A nanobody against a Bacteroidota lipoprotein

The starting design was a nanobody modelled against the strands of a lipoprotein from Bacteroidota, with all three of its complementarity-determining regions (CDRs) in contact. Every structure and outcome described here was predicted by computation, and none was measured.

Target sequence: MKKIALFAFTSALFLASCTGTCDCDYLVDSYTSTPVDGYVLNSSATIAEDTCLDAGVIDTSYSGGGAFMTVARVECP

Starting nanobody: QVQLQESGGGLVQAGGSLRLSCAASGSISYFAFADWDRQAPGKQRELVATIMYNDDLYYADSVKGRFTISRDNAKNTVYLQMNSLKPEDTAVYYCNALYFIRGLPAGHYWGQGTQVTVSS

Here is the predicted structure of the unmutated complex.
């Protein structure tokens, strides 16, 4: 039946979609402001692994009157 | 969602002390930082103190040596110990924090504020 061929193509695409794992890391980078170099990375912490979030910067926050900058981001392989 | 609740405000005479608390509720997976701000009537909100995830600290010059920020991770609570209070410290004090909850985007959370009144 033609439905079986269409279903097989759809199933193959669906199975490829369904076999993908969420393999992105959710990280928090902490920066300290310096007079010469601006914000310098102080630390990076992985707060979640195997997330299903889109890659990129989620949030940038300033604290300590600008002495500190915190960046939340998602990084994918 | 994280909810923040400030407490510990009140009326105190100059030279007195108060301890403010900012308790966070929710399934917090990571603490990035917390700030105490204050806003006096007719004035802009100003930063008072910051505590970072690694216990790095910031204090406004007007409170340095009198106020101490601290935290208790087991209770998800940030404190502001205020000593040698002056009438100029009269304001609504707000906490805000950057917390992460597993499975949710990063969020800034603000408390509702607690009134501190310092009488002469």
């Amino acid at each position: 039946m033609k439905k079986i061929a269409l279903f097989a193509f759809t199933s193959a695409l669906f199975l490829a979609s369904c076999t993908g794992t969420c393999d992105c890391d959710y990280l928090v980078d902490s920066y300290t402001s310096t007079p010469v170099d601006g914000y310098v990375l102080n630390s990076s912490a992985t707060i979640a692994e195997d997330t299903c979030l889109d890659a990129g910067v989620i949030d940038t926050s300033y604290s300590g009157g600008g002495a500190f900058m915190t960046v939340a981001r998602v990084e994918c392989p | 969602q994280v909810q923040l609740q400030e407490s510990g405000g009140g009326l105190v005479q100059a030279g007195g002390s108060l301890r403010l608390s900012c308790a966070a509720s929710g399934s917090i997976s990571y603490f990035a930082f917390a700030d105490w701000d204050r806003q006096a009537p007719g004035k802009q909100r100003e930063l008072v103190a910051t505590i970072m995830y690694n216990d790095d600290l910031y204090y406004a010059d007007s409170v340095k040596g009198r106020f101490t920020i601290s935290r208790d991770n087991a209770k998800n609570t940030v404190y502001l110990q205020m000593n040698s209070l002056k009438p100029e410290d009269t304001a609504v004090y707000y906490c805000n924090a950057l917390y992460f909850i597993r499975g949710l985007p990063a969020g800034h959370y603000w408390g509702q504020g607690t009134q501190v009144t310092v009488s002469s």

Residues are numbered sequentially along each chain, without an antibody numbering scheme. In CDR1, Tyr30 lay against target Val28, Ala45 and Ile47, and Phe33 against target Ser61, Ser63 and Thr70. CDR2 reached target Ser30, Ser43, Phe68 and the loop residue Gly64. In CDR3, Phe100 covered a hydrophobic patch around target Tyr26, while the backbone of Ala106 hydrogen-bonded to that tyrosine.

1. The first mutant combined Phe33Leu and Tyr53Ser. Phe33 had touched target Ser61, Ser63 and Thr70, while Tyr53 had met target Ser30 and hydrogen-bonded to Ser43. Computed binding went down sharply, and the nanobody could not be placed reliably. Removing two rings may have cost too much contact surface, but their contributions could not be separated.

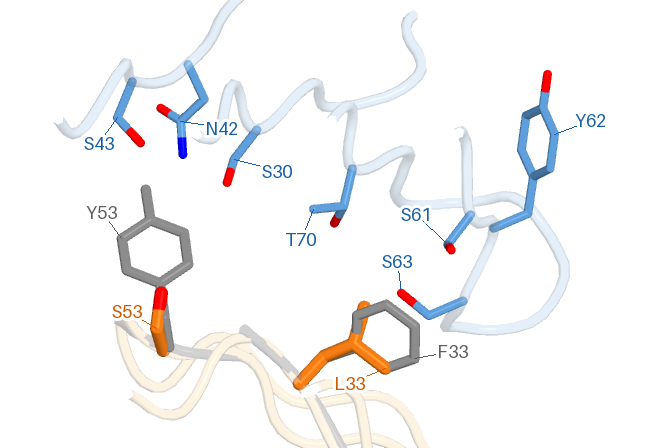
Phe33Leu and Tyr53Ser laid onto the earlier pose near target Ser30, Ser43, Ser61 and Thr70, with old side chains gray, new ones orange and target residues blue. In every panel, a dashed line is a polar contact in that particular model; the text goes by what most predictions agree on, which may be fewer bonds.

2. Tyr53Phe and Pro105Arg were also made in the starting design, removing the hydroxyl of the tyrosine bonded to target Ser43 and a proline that grazed target Tyr26 and Ile58. The calculation favored this mutant, and both mutations were carried forward. Phe53 spread over target Val28, Asp29, Ser30 and Ala45, and the Leu104 backbone gained a hydrogen bond to target Tyr26. Arg105 found no lasting partner. A less polar ring may suit the valine and alanine, although neither mutation was tested alone.

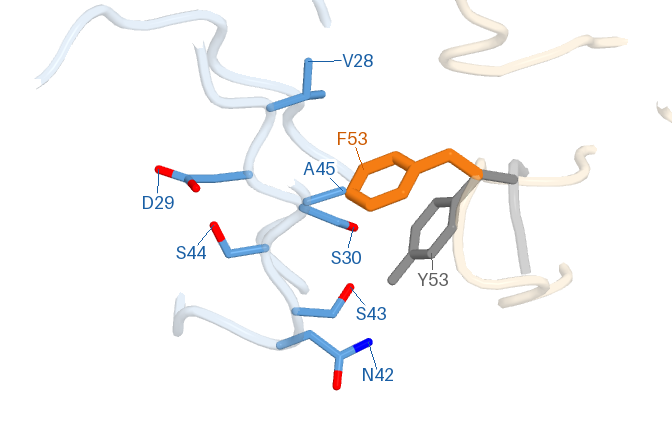
Tyr53Phe beside target Val28, Asp29, Ser30, Ser43 and Ala45.

3. Asp56Trp and Tyr58Pro replaced an aspartate that hydrogen-bonded to target Asn42 and touched Phe68, and a tyrosine resting on target Gly64. The modelled interface deteriorated greatly. Trp56 contacted target Thr32, Asn42 and Phe68, and Pro58 also met Phe68, but the Asn42 bond disappeared and binder Thr50 lost its hold on target Gly64. Lost polar contacts, or strain from proline in a strand, may have been responsible.

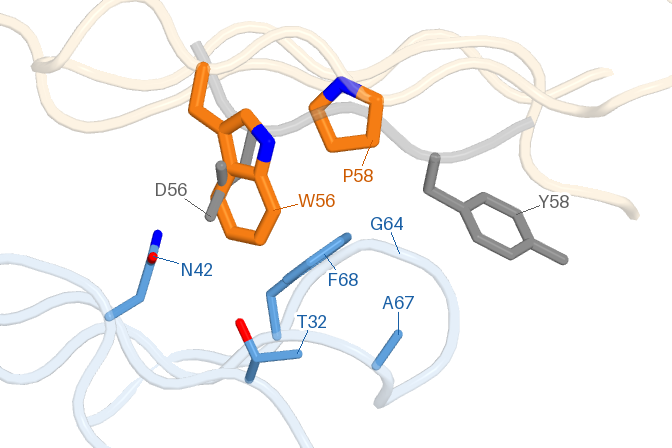
Asp56Trp and Tyr58Pro with target Thr32, Asn42, Gly64 and Phe68.

4. Phe33Tyr altered the ring over target Ser61, Ser63 and Thr70, and Ala106Leu enlarged a side chain touching target Asp59. The predicted effect was positive, making this the best design so far. Both positions kept their partners, and Tyr33 added a hydrogen bond to target Ser61. Either that bond or the larger leucine surface could account for the gain.

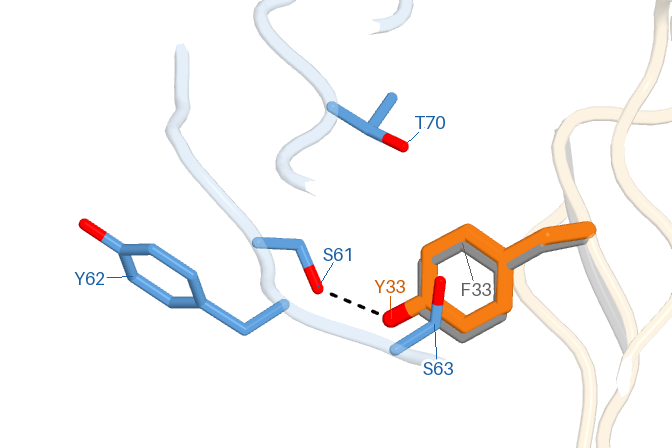
Phe33Tyr beside target Ser61, Ser63 and Thr70.

5. Phe53His was paired with Leu106Thr. Phe53 had spanned target Val28 to Ser30 and Ser43 to Ala45, and Leu106 had leaned on target Asp59. This mutant was a poorer predicted binder. His53 hydrogen-bonded to target Ser30 and Ser43 but covered less of the patch, while Thr106 hardly reached the target. The new polar bonds apparently did not repay the lost packing.

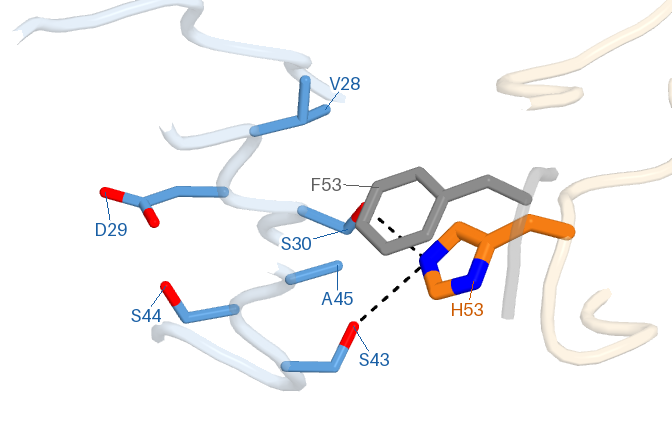
Phe53His with target Val28, Ser30, Ser43 and Ala45.

6. Phe53Leu changed the same ring, and Leu104His replaced a residue lying against target Tyr26, Ala48, Thr51 and Leu53. The pair was strongly disfavored by the calculation. No dependable binding arrangement emerged, so contacts could not explain the result.

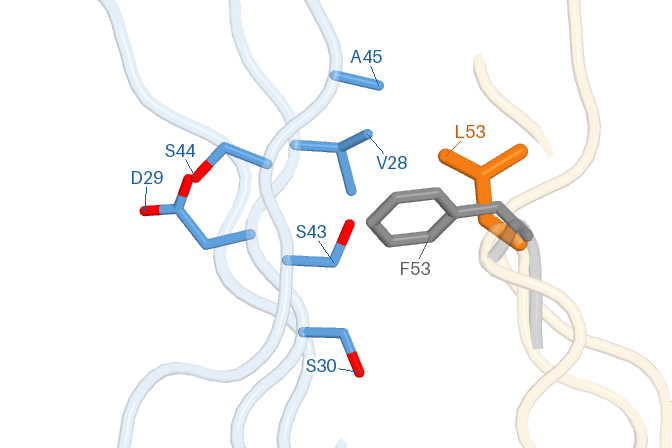
Phe53Leu laid onto the earlier pose, near target Val28, Ser30, Ser43 and Ala45.

7. Phe100Leu, made alone, replaced the ring that contacted target Tyr26, Val28, Ile47 and Ala72. Computed binding fell steeply. Leu100 retained target Tyr26 and Ile47 but lost Val28 and Ala72, suggesting that hydrophobic character was insufficient without the breadth of the ring.

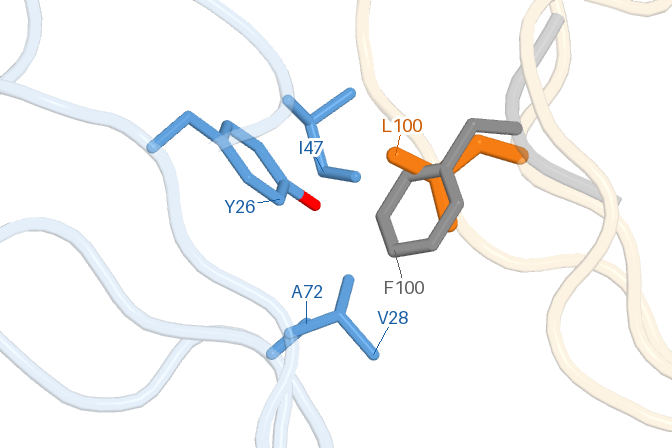
Phe100Leu among target Tyr26, Val28, Ile47 and Ala72.

8. Met52Tyr and Phe53Met changed neighbors that had touched, respectively, target Phe68 and the strands around target Ser30 and Ser43. The predicted effect was strongly negative, and the nanobody's position became uncertain. Crowding at position 52 or a flexible chain replacing the flat ring at 53 might have contributed.

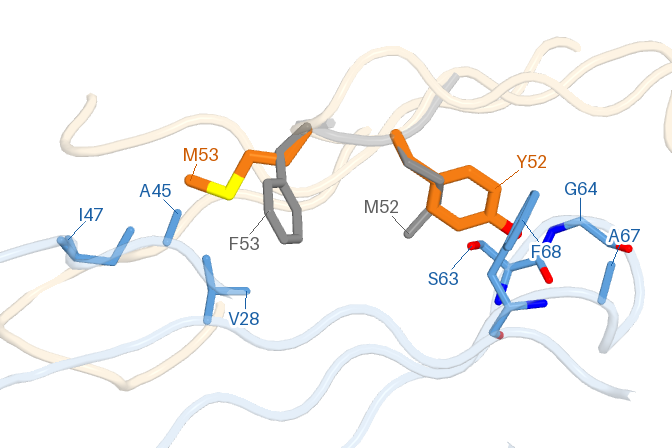
Met52Tyr and Phe53Met laid onto the earlier pose, near target Val28, Ala45, Gly64 and Phe68.

9. Met52Phe, facing target Phe68, was combined with Phe100Met, on the hydrophobic patch around target Tyr26. The result was a far poorer predicted binder with no trustworthy placement. This agreed with the earlier sensitivity of Phe100, although Met52Phe may have shared the responsibility.

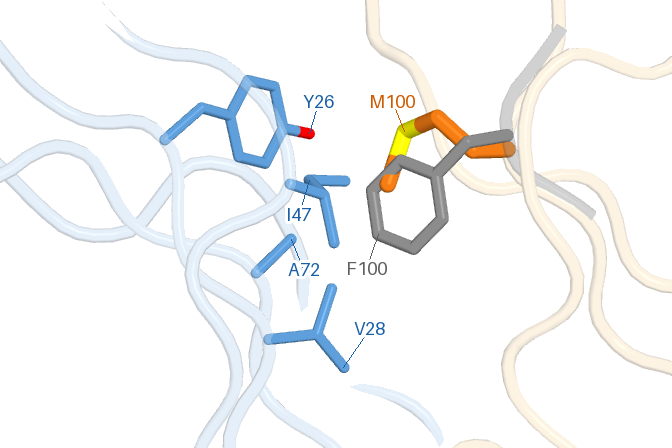
Phe100Met with target Tyr26, Val28, Ile47 and Ala72.

10. Tyr33Asn removed the ring hydrogen-bonded to target Ser61, and Leu104Phe enlarged the residue against target Tyr26, Ala48, Thr51 and Leu53. Computed binding was essentially unchanged, and neither mutation was kept. Asn33 hydrogen-bonded to target Ser63 and Thr70, while Phe104 preserved the leucine's contacts. A ring therefore seemed dispensable at position 33, unless opposing effects had cancelled.

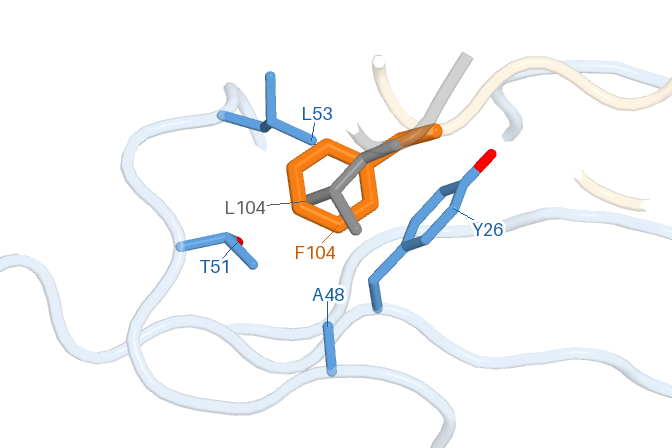
Leu104Phe beside target Tyr26, Ala48, Thr51 and Leu53.

11. Tyr33Leu alone replaced the tyrosine over target Ser61, Ser63 and Thr70. The modelled interface improved, and this became the best design so far. Leu33 met target Phe68, while binder Leu98 took up target Ser61 and Thr70. Binder Asp35 replaced Thr50 in hydrogen-bonding to the target Gly64 backbone. The smaller nonpolar side chain probably allowed a repacking worth more than the tyrosine's hydrogen bond.

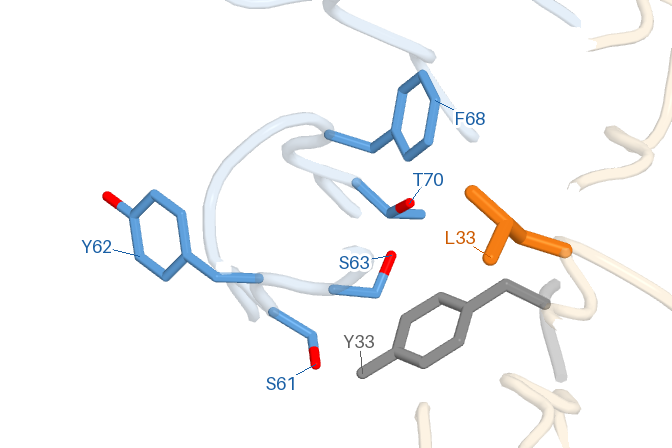
Tyr33Leu with target Ser61, Ser63, Phe68 and Thr70.

12. Met52Phe and Phe53Ile replaced the methionine on target Phe68 and the ring spanning target Val28 to Ser30 and Ser43 to Ala45. The calculation disfavored the combination. Phe52 touched target Ser30 and Phe68, but Ile53 kept only target Ala45, and binder Leu33 lost Phe68. A ring at position 52 apparently could not substitute for one at 53.

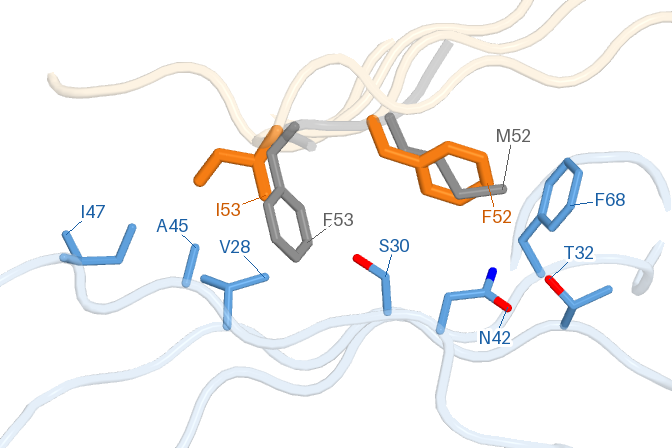
Met52Phe and Phe53Ile near target Val28, Ser30, Ala45 and Phe68.

13. Asp35Glu lengthened the residue bonded to the target Gly64 backbone, and Leu104Gln made polar a side chain touching target Tyr26 and Ala48. The predicted effect was about neutral, so the best design so far stood. In a shifted pose, Glu35 kept the bond and reached target Ser63, whereas Gln104 only brushed Tyr26 and lost its backbone bond to it. Gains near the target loop, including a restored bond from binder Thr50, may have offset that loss.

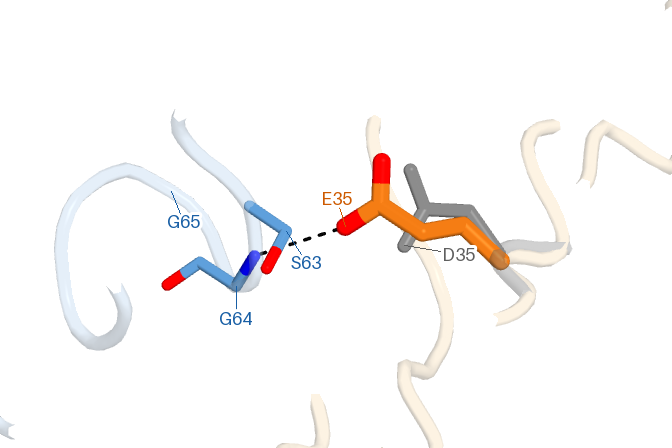
Asp35Glu beside target Ser63, Gly64 and Gly65, with the old binder laid onto the new pose.

14. Phe100Leu was tried again, now with Leu33 present, where the ring still covered target Tyr26, Val28, Ile47 and Ala72. Computed binding dropped heavily. Leu100 held Val28 this time but again missed Ala72, which suggested that the whole target patch needed covering.

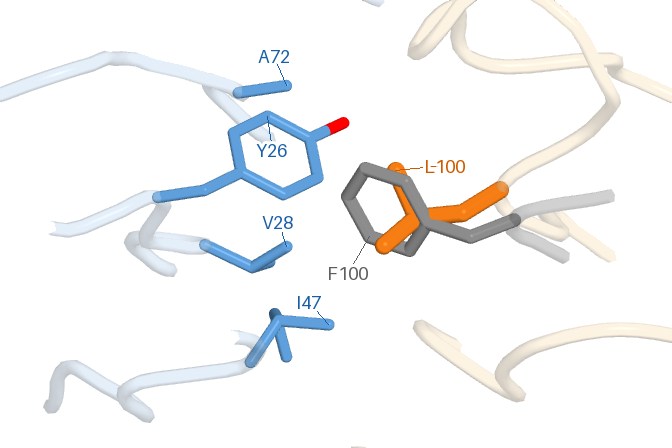
Phe100Leu with target Tyr26, Val28, Ile47 and Ala72.

15. Leu106Gly removed the side chain resting on target Asp59. The modelled interface deteriorated severely. Gly106 made no persistent contact, the pose moved, and binder Tyr30, Leu33 and Asp35 lost target Val28, Phe68 and Gly64, respectively. The leucine may have braced the nanobody, or glycine may have loosened CDR3.

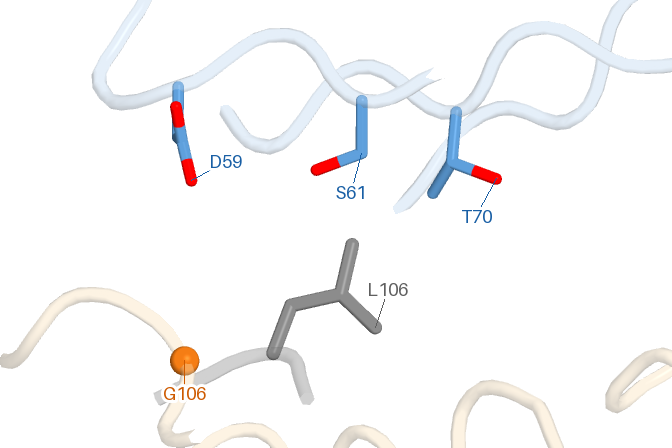
Leu106Gly near target Asp59, Ser61 and Thr70.

16. Leu106Phe put a ring at the same contact with target Asp59. This mutant was a much poorer predicted binder. Phe106 touched target Asp59, Ser61, Thr70 and Ala72 and bonded to Asp59 through its backbone, but binder Leu104 lost its packing against target Tyr26 and Ala48. The added bulk plausibly won local contacts by displacing the neighboring part of CDR3.

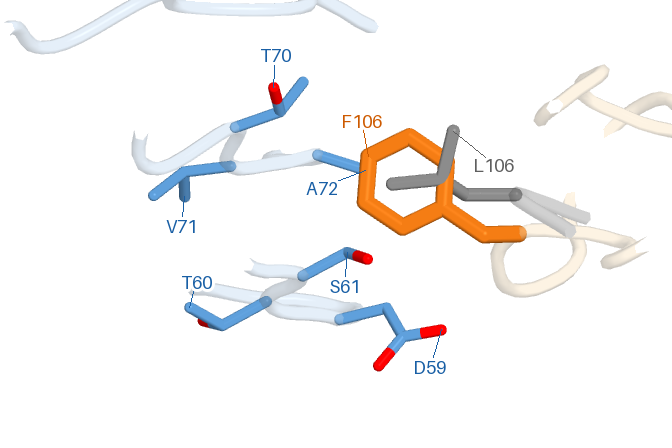
Leu106Phe among target Asp59, Ser61, Thr70 and Ala72.

17. Leu104Ile moved the branch point of the side chain against target Tyr26 and Ala48. Computed binding went down. Ile104 kept both its backbone bond and its contact with Tyr26 but lost Ala48, probably because branching nearer the backbone fitted this surface less well.

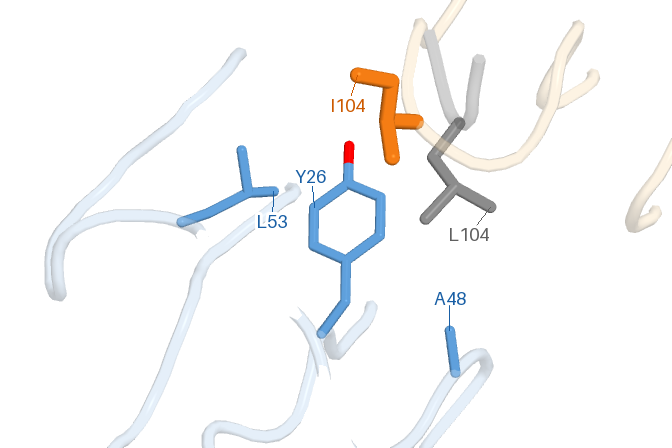
Leu104Ile beside target Tyr26, Ala48 and Leu53.

The best design overall was mutant 11, carrying Phe33Leu, Tyr53Phe, Pro105Arg and Ala106Leu relative to the start. It was a far better predicted binder than the starting nanobody, although its interface was modelled with only moderate confidence.

Final nanobody: QVQLQESGGGLVQAGGSLRLSCAASGSISYFALADWDRQAPGKQRELVATIMFNDDLYYADSVKGRFTISRDNAKNTVYLQMNSLKPEDTAVYYCNALYFIRGLRLGHYWGQGTQVTVSS

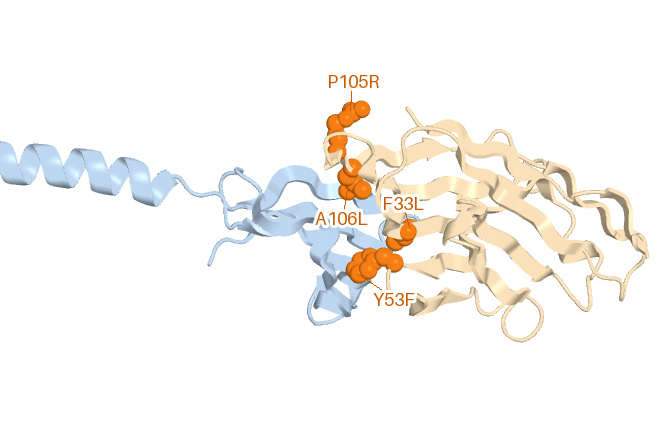
The final complex, with the target pale blue, the binder pale orange and side chains that differ from the start as orange spheres.

Against this target, the predictions favored nonpolar side chains of fitting shape laid across the strands. The clearest case was binder Phe100, over target Tyr26, Val28, Ile47 and Ala72, where leucine was twice strongly disfavored. Phenylalanine also appeared preferred at binder position 53, bridging the strands around target Ser30 and Ser43, although that position was never changed alone. Binder Leu33 and Met52, with Thr50 and Tyr58, gathered around target Phe68, while binder Asp35 and Asn54 supplied hydrogen bonds to target Gly64 and Ser43.

In CDR3, the predictions favored a medium-sized leucine at position 106, against target Asp59, over either glycine or phenylalanine. At position 104, beside target Tyr26 and Ala48, they preferred leucine to isoleucine, though phenylalanine and glutamine were tolerated in double mutants. They argued against removing the rings at 53 and 100, introducing Trp56 together with Pro58, or accepting extra hydrogen bonds and bulk at the expense of packing already in place.